# Substitutions in a nanobody against CusF

The target is the Cu/Ag efflux protein CusF from Alcaligenaceae.

Target sequence: MMRTSAISAFFSFSLRCSAVMAAVAVPLAGVSQAAEPAVQAKASGEVRRVDAANGKVTIKHGAIPELELGAMTLVYRISPELIVLVKPGDNIRFTATRTDGQYWVIAID

Starting nanobody, numbered sequentially rather than by an antibody scheme: QVQLVETGGGLVQPGGSLRLSCTASGFTGSFNVATWYRQAPGKQRELVAVIDIVEDEANYTDSVRGRFTISRDNTKNMVYLQMNSLKPEDTAVYYCNVDGSGSWGQGTQVTVSS

Structure prediction before any mutation:
Amino acid sequence: MMRTSAISAFFSFSLRCSAVMAAVAVPLAGVSQAAEPAVQAKASGEVRRVDAANGKVTIKHGAIPELELGAMTLVYRISPELIVLVKPGDNIRFTATRTDGQYWVIAID
Amino acid sequence: QVQLVETGGGLVQPGGSLRLSCTASGFTGSFNVATWYRQAPGKQRELVAVIDIVEDEANYTDSVRGRFTISRDNTKNMVYLQMNSLKPEDTAVYYCNVDGSGSWGQGTQVTVSS
């Protein structure tokens, strides 16, 4: 059986669809909310310290040019779902972003 | 709760120097990483310098490397930013932070104007 998202899955989320539904008063969804923090970068590094209670991980990594970071050790914020996947001493590959002056790990490979 | 107080800002001419100071308090134990950020009008805060106190290593963004020096006084829980060869583009409010704290101080204004 497959999902019948047929319709809704009209990803058109983008566009169009639909309709009535609801889509209600958002007719000209042509207005996309600009994604201000679009910069994401993949990086590799060694986990040096994990602070699960405060959602922080310290990572020693090489340069991450997309975020204008050189090789350094920096404290990243990280979700509870991801922080359980790392421990001091781990070498990880991760995706980072910068939001409001803070650096976040948003994915771990 | 962590409290951060930045001092040492001011108005200087291009090519001048300033030394910023940061006092961090309100936490148990010590911090392992200290950073300086800056925020120019209409922009988000950006990293300027970081020091890993455990490894005793400092690093900088390319725009300030060679001109700015981050340091710490281990006996006073203070962090410093020595800023030399200042340029108009260094004009901003400067903030320190410790261990990625969610708290920010008031910052200290640095204005470089010819």

All structures and binding effects here come from computation, not measurement.

## Variant 1

Do Asp52→Glu in CDR2 and Gly100→Pro and Ser101→Asp in CDR3 make the binder stick better? No, predicted binding is worse, so the starting design remains the reference, the best design so far.

In the reference, Asp52 rests against target Thr73, Gly100 lies loosely near target Lys56 and Val75, and Ser101 makes a backbone hydrogen bond to target Gln102. The variant cannot be placed reliably on the target. Proline may restrict a backbone shape that CDR3 needs, though any of the three substitutions could be responsible.

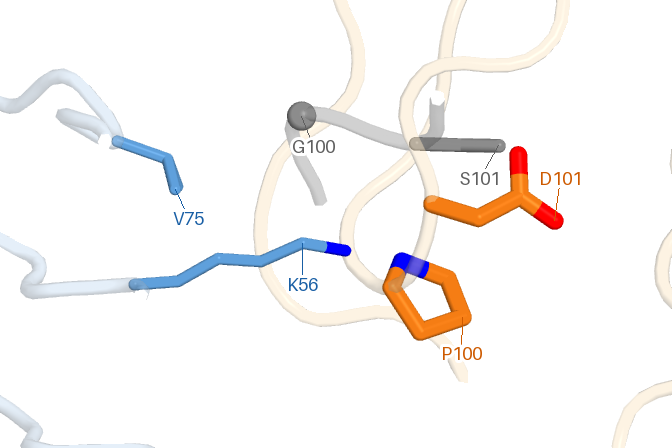
Gly100→Pro and Ser101→Asp, laid onto the reference pose near target Lys56 and Val75, with old side chains gray, new ones orange and target residues blue. Here and below, any dashes link polar atoms that lie close in one sampled model; the description keeps to bonds found in a majority of the models.

## Variant 2

Does the binder gain or lose affinity with Val50→Ser and Asn59→Leu in CDR2, plus Gly100→Arg? It is predicted to lose a great deal.

Val50 and Asn59 both lie against target Met72, and Asn59 also hydrogen-bonds to the backbone of target Ala71. No dependable pose emerges for the variant. Serine plausibly offers the methionine too little nonpolar surface, while arginine would bring positive charge near target Lys56 and Arg77.

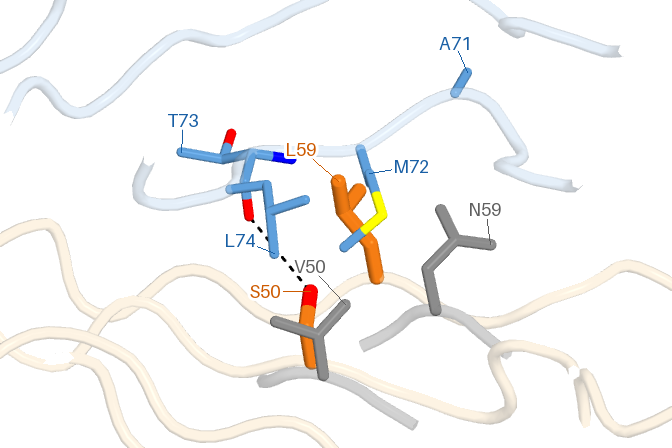
Asn59→Leu and Val50→Ser beside target Ala71, Met72, Thr73 and Leu74.

## Variant 3

With Glu55→Asp in CDR2 and Gly102→Asp in CDR3, is the binder better, worse or equivalent? Better, by prediction, and both substitutions enter the reference.

The shorter Asp55 keeps the salt bridge to target Arg48. Gly102 only grazes target Gln102, whereas Asp102 forms a salt bridge with target Arg77. Binder Val54 also settles against target Arg49. The new charge pair is a likely source of the gain, but neither substitution is tested alone.

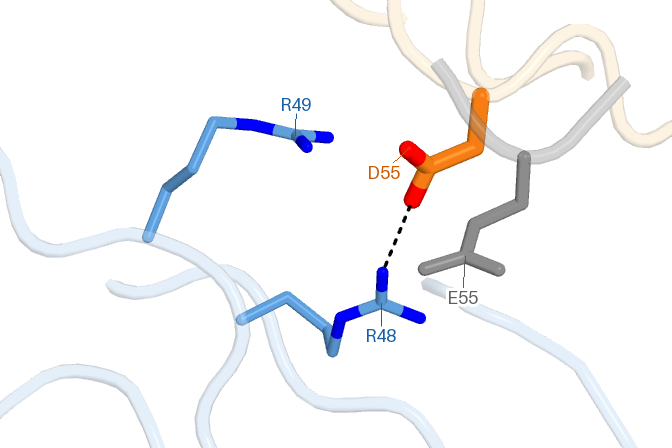
Glu55→Asp with target Arg48 and Arg49.

## Variant 4

Would Asp99→Glu, Gly100→Asp and Asp102→Asn, all in CDR3, make the binder better? Probably not; it looks worse in the model.

Glu99 keeps the backbone hydrogen bond to target Lys56 and adds a salt bridge to target Arg49. Position 100 trades its backbone bond to target Gln102 for bonds to target Lys56 and Arg77, meets target Val75 and pairs its charge with Arg77. Asn102, however, holds that arginine by only a hydrogen bond. Binder Tyr37 loses its bond to target Gly101 and its contact with target Tyr103, and binder Ser101 its bond to target Gln102. These losses may outweigh the new salt bridges.

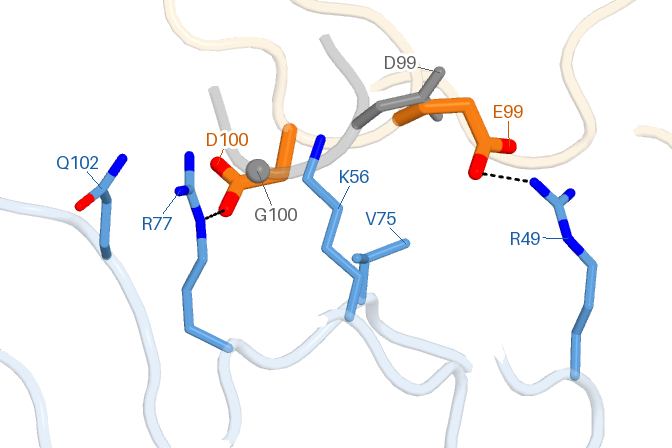
Gly100→Asp and Asp99→Glu among target Arg49, Lys56, Val75, Arg77 and Gln102.

## Variant 5

Would Asp55→Leu, Ser101→Leu and Asp102→Thr be a step backward? Yes, computed binding worsens sharply.

The reference uses these aspartates for salt bridges to target Arg48 and Arg77, and Ser101 for its backbone bond to target Gln102. The variant finds no convincing pose, probably in part because neutral side chains cannot balance the arginines' charge.

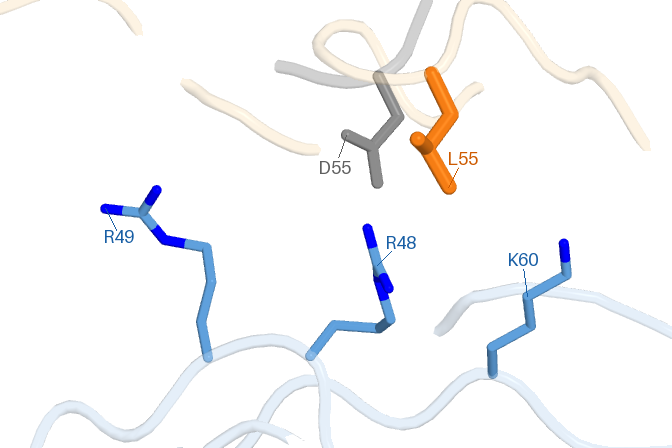
Asp55→Leu near target Arg48, Arg49 and Lys60.

## Variant 6

How do Thr35→Asp in CDR1, Asn59→His and Gly100→Ile affect recognition of the target? Predicted recognition suffers badly.

Position 35 still only brushes target Leu74, and His59 stays against target Met72. The backbone bond at position 100 moves from target Gln102 to Lys56. In the binder's framework, Tyr37 loses its bond to target Gly101 and its contact with target Tyr103, and Trp104 leaves that glycine. A bulky isoleucine may shift the fit, and an acid near leucine may add a cost.

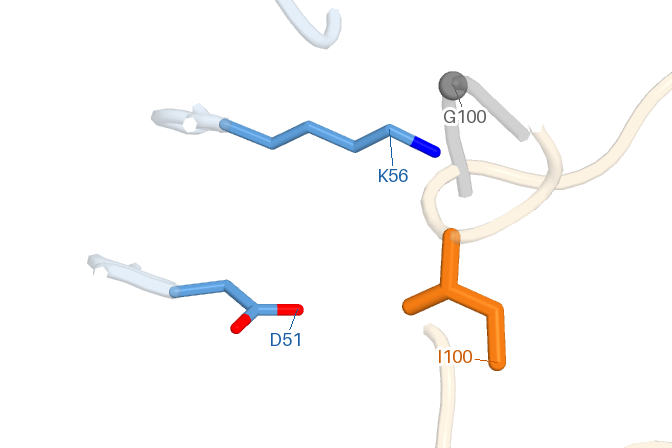
Gly100→Ile near target Asp51 and Lys56, with the old binder laid onto the new pose.

## Variant 7

Does Val50→Glu alone make the binder stick better? No, it makes predicted binding far worse.

Valine sits against target Met72, while glutamate makes only faint contact with that residue and target Thr73. Binder Val54 and Trp104 also lose their contacts with target Arg49 and Gly101. The methionine seems to favor a compact nonpolar partner, and a carboxylate is costly to remove from water without a countercharge.

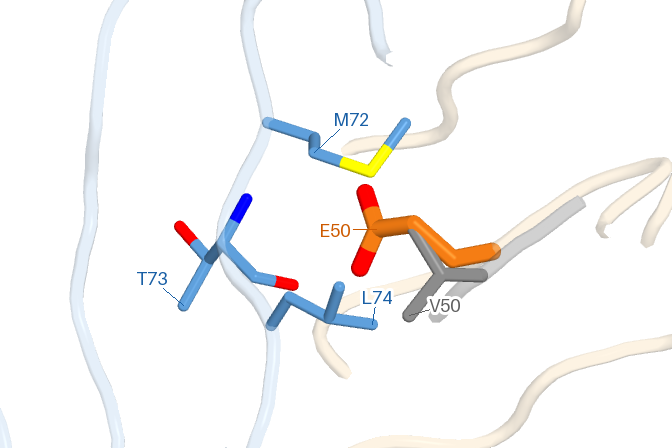
Val50→Glu beside target Met72, Thr73 and Leu74.

## Variant 8

Is affinity gained or lost with Val50→Leu, Asn59→Thr and Asp102→Leu? The model predicts a large loss.

These substitutions alter two partners of target Met72 and remove the acid that pairs with target Arg77. The variant's pose is too uncertain to read. Losing the salt bridge is a plausible cause, and leucine may also fit position 50 less well than valine.

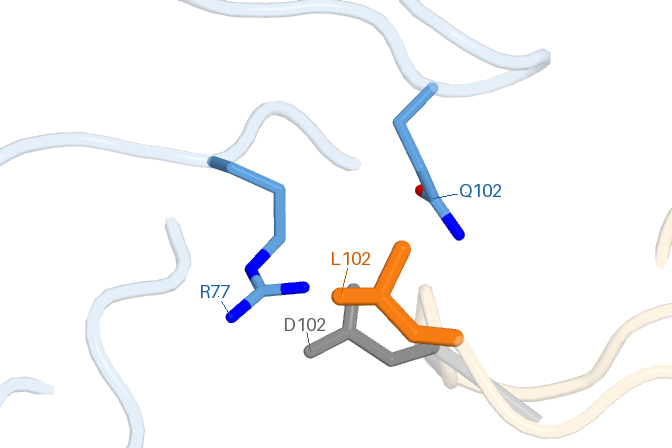
Asp102→Leu, laid onto the reference pose near target Arg77 and Gln102.

## Variant 9

Does Asn59→Val give a better, worse or equivalent binder? A worse one, as computed.

Valine keeps the contact with target Met72, but the rest of CDR2 changes partners. Binder Asp52 gains a hydrogen bond to target Thr73, and binder Asp55 a salt bridge to target Lys60, while target Arg49 loses both its salt bridge with Asp52 and its contact with binder Val54. The cost may therefore be indirect.

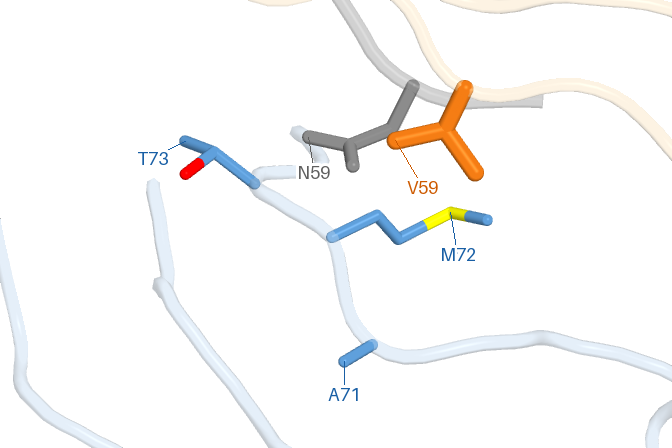
Asn59→Val with target Ala71, Met72 and Thr73.

## Variant 10

Would Asp52→Ser, Asn59→Asp and Asp102→Glu improve the binder? Probably not; the prediction looks much worse.

Ser52 still touches target Thr73 but cannot keep the salt bridge to target Arg49. Asp59 extends its contact from target Met72 to Gly70 and Ala71, and Glu102 preserves the bridge to target Arg77. Binder Val54 and Trp104 slip off target Arg49 and Gly101. Releasing Arg49 may matter more than the added contact at position 59.

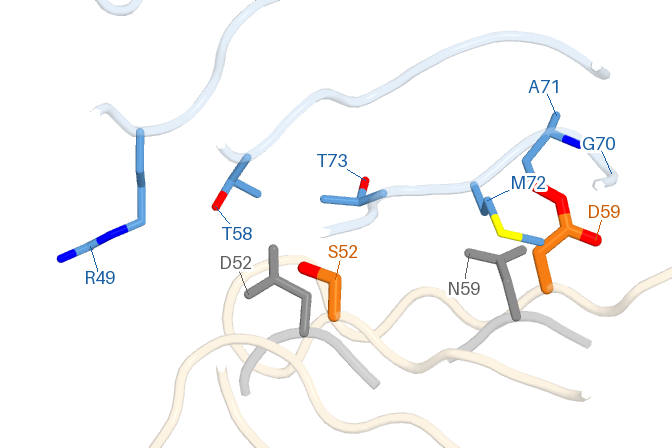
Asn59→Asp and Asp52→Ser near target Arg49, Gly70, Ala71, Met72 and Thr73.

## Variant 11

Would Thr35→Ile, Val54→Met and Asp55→Tyr set this binder back? Yes, modelled binding worsens.

Ile35 skims target Leu74 just as threonine does, and Met54 has less contact with target Arg49 than valine despite its length. Tyr55 lies against target Arg48 but gives up the salt bridge, which may explain part of the decline. Binder Tyr37 and Trp104 also lose the same contacts as in variant 6.

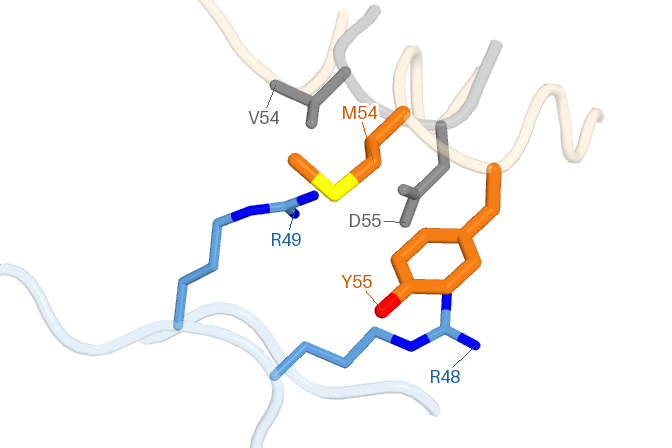
Asp55→Tyr and Val54→Met beside target Arg48 and Arg49.

## Variant 12

What do Val54→Ile and Glu57→Arg, both in CDR2, do to recognition? It is predicted to suffer greatly.

Glu57 forms a salt bridge with target Lys60, and arginine puts a positive charge beside that lysine instead. Ile54 fails to keep valine's steady contact with target Arg49. Binder Asp52 loses its bridge to Arg49 too, and Ser101 its bond to target Gln102. Charge repulsion is the most obvious explanation, although it is not isolated.

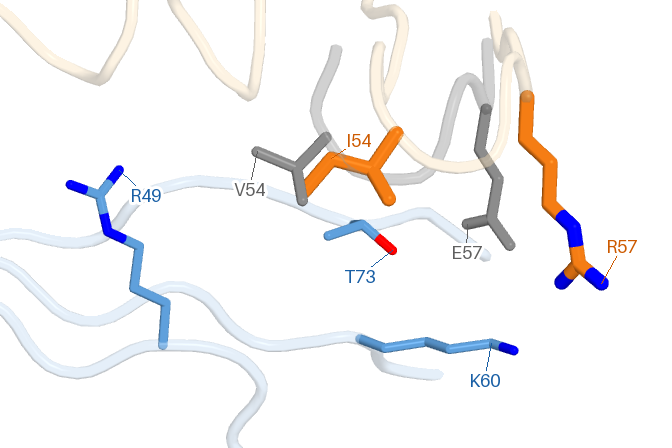
Glu57→Arg and Val54→Ile with target Arg49, Lys60 and Thr73.

## Variant 13

Does Gly100→Ala help the binder stick to the target? Yes, it improves predicted binding, and Ala100 joins Asp55 and Asp102 in the reference.

Glycine makes a backbone hydrogen bond to target Gln102. Alanine bonds to target Arg77 instead and nestles against target Val75. The gain comes even though binder Tyr37 leaves target Tyr103 and binder Trp104 leaves target Gly101. The methyl group probably fills a small nonpolar space, and it may also steady the loop.

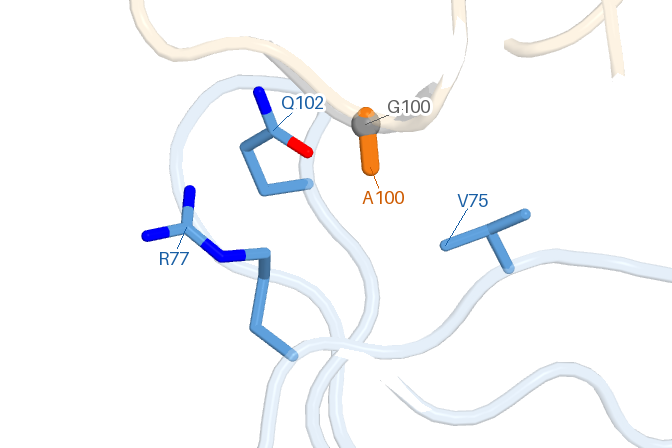
Gly100→Ala among target Val75, Arg77 and Gln102.

## Variant 14

Does the Asn59→Arg and Asp102→Gly variant gain or lose affinity? It loses heavily in the prediction.

Arg59 stays against target Met72 and adds a hydrogen bond to the backbone of target Ala71. Gly102 gives up the salt bridge to target Arg77 and hardly reaches the target. This supports the value of an acid at 102, though adding arginine against such a basic site may also hurt.

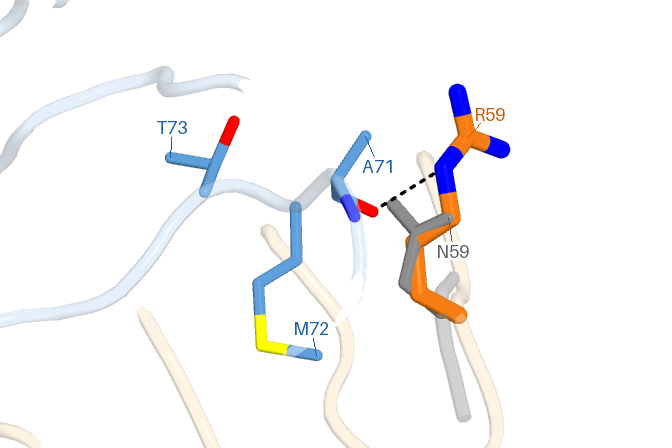
Asn59→Arg near target Ala71, Met72 and Thr73.

## Variant 15

Is a binder with Thr35→Ile, Asp52→Glu and Asn59→Pro better, worse or equivalent? Far worse, according to the model.

Ile35 makes fuller contact with target Leu74, and Pro59 remains against target Met72. Glu52 switches its salt bridge from target Arg49 to Arg48 and hydrogen-bonds to target Thr73, a bond that binder Glu57 loses. Arg49 gains a bond from binder Asn32 but loses binder Val54. These exchanges do not clearly explain so large a drop; proline may strain the backbone.

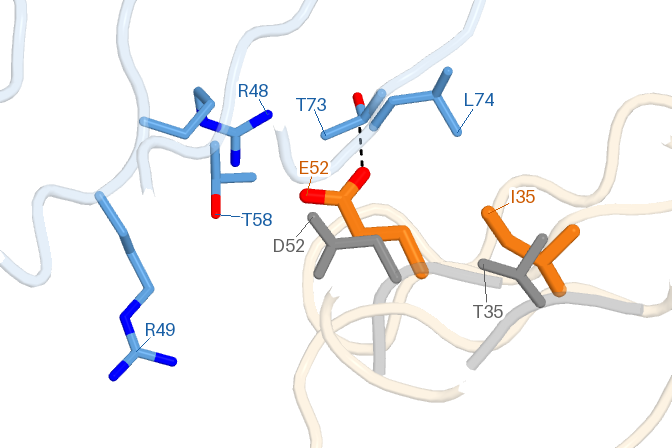
Asp52→Glu and Thr35→Ile with target Arg48, Arg49, Thr73 and Leu74.

## Variant 16

Would Asn32→Lys in CDR1, with Ser101→Asn and Asp102→Glu, make the binder better? Probably, yes: predicted binding improves, and all three pass into the reference.

Lys32 lies along target Arg49, which asparagine scarcely reaches, and Asn101 keeps the backbone bond to target Gln102. The longer Glu102 rests against target Arg77 and forms salt bridges with both it and target Lys56, although binder Ala100 loses its backbone bond to Arg77. The added reach may drive the gain, but Glu102 is never tested alone and does not rescue variant 10.

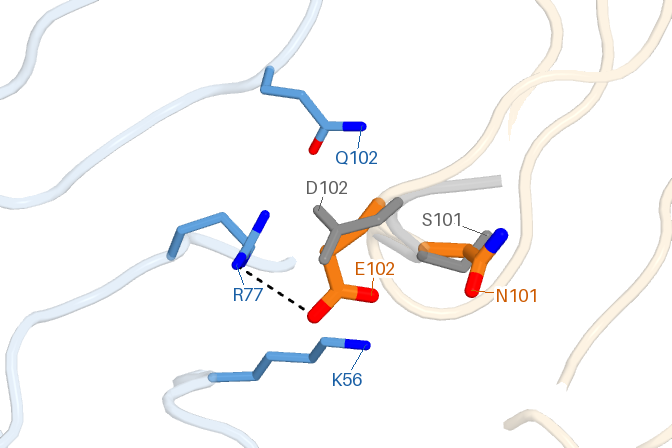
Asp102→Glu and Ser101→Asn beside target Lys56, Arg77 and Gln102.

## Variant 17

Would Val50→Met be a step backward? Yes, binding is expected to worsen.

Methionine keeps valine's contact with target Met72 and extends to target Thr73, so the contacts do not account for the loss. A short, branched side chain may simply fit here better than a long, flexible one.

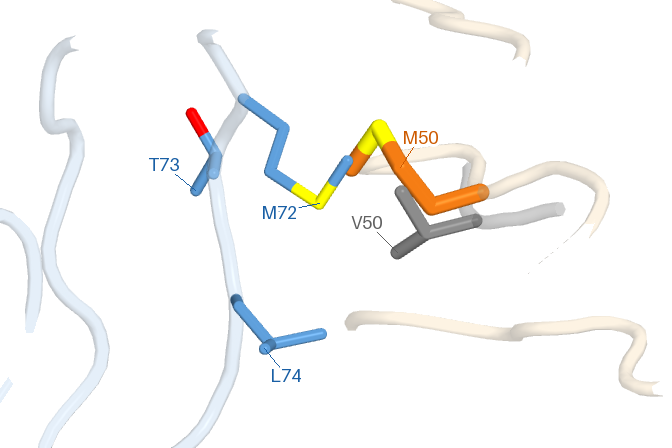
Val50→Met with target Met72, Thr73 and Leu74.

## Variant 18

How well does the binder recognise the target after Asn59→Asp and Ala100→Val? Computed recognition suffers severely.

Asp59 remains against target Met72. Val100 keeps alanine's contact with target Val75, also meets target Lys56 and Arg77, and makes a backbone bond to the lysine. Nothing in those contacts explains the drop. Valine may crowd the loop, or a charge beside Met72 may be costly, since Asp59 also appears in variant 10.

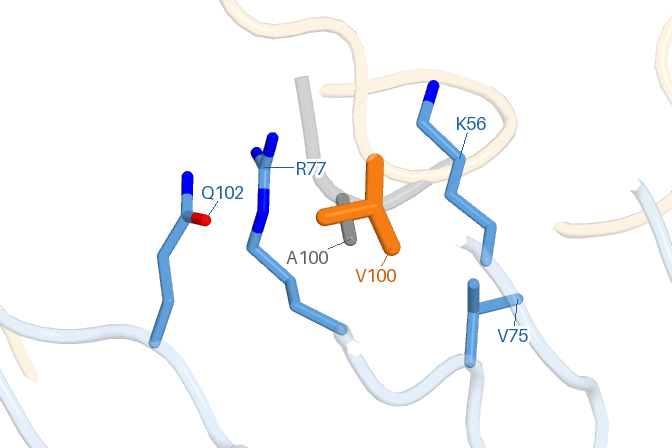
Ala100→Val among target Lys56, Val75, Arg77 and Gln102.

## The final design

The best design overall is variant 16: QVQLVETGGGLVQPGGSLRLSCTASGFTGSFKVATWYRQAPGKQRELVAVIDIVDDEANYTDSVRGRFTISRDNTKNMVYLQMNSLKPEDTAVYYCNVDANESWGQGTQVTVSS

It carries Asn32→Lys, Glu55→Asp, Gly100→Ala, Ser101→Asn and Gly102→Glu, the last by way of aspartate. It is predicted to bind far better than the starting nanobody, and its interface is modelled with confidence.

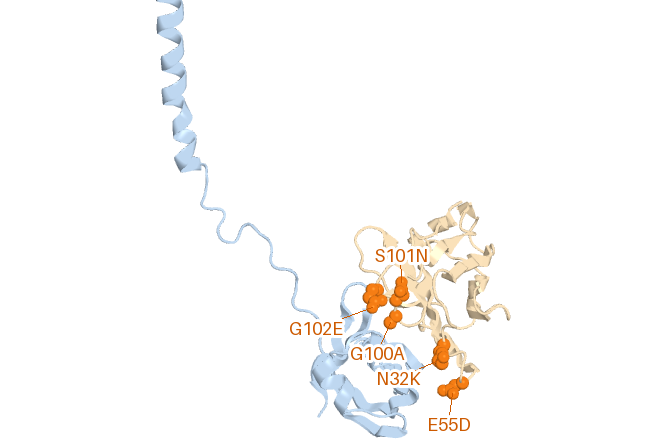
The final complex, with the target pale blue, the binder pale orange and side chains that differ from the start as orange spheres.

## What does CusF want from a binder?

The predictions favor acids facing the target's basic residues. In CDR2, binder Asp52, Asp55 and Glu57 pair with target Arg49, Arg48 and Lys60 respectively, and in CDR3, Glu102 reaches target Lys56 and Arg77. Every variant that removes one of these charges fares worse, though always alongside other substitutions.

They also favor small nonpolar side chains, with binder Val50 against target Met72 and binder Ala100 against target Val75, both supported by single substitutions. Binder Val33 shares that valine, and Val54 lies on target Arg49. Asparagine is preferred at binder position 59, where no replacement appears in an improved design. Backbone bonds from binder Asp99 and Asn101 to target Lys56 and Gln102 support CDR3, while framework Tyr37 and Trp104 meet target Gly101, and framework Arg45 pairs with target Asp100.

The predictions argue against a charged or longer side chain at binder position 50 and, less directly, against anything larger than alanine at 100 or a positive charge at 57. They tend not to reward new contacts won at the expense of existing charge pairs.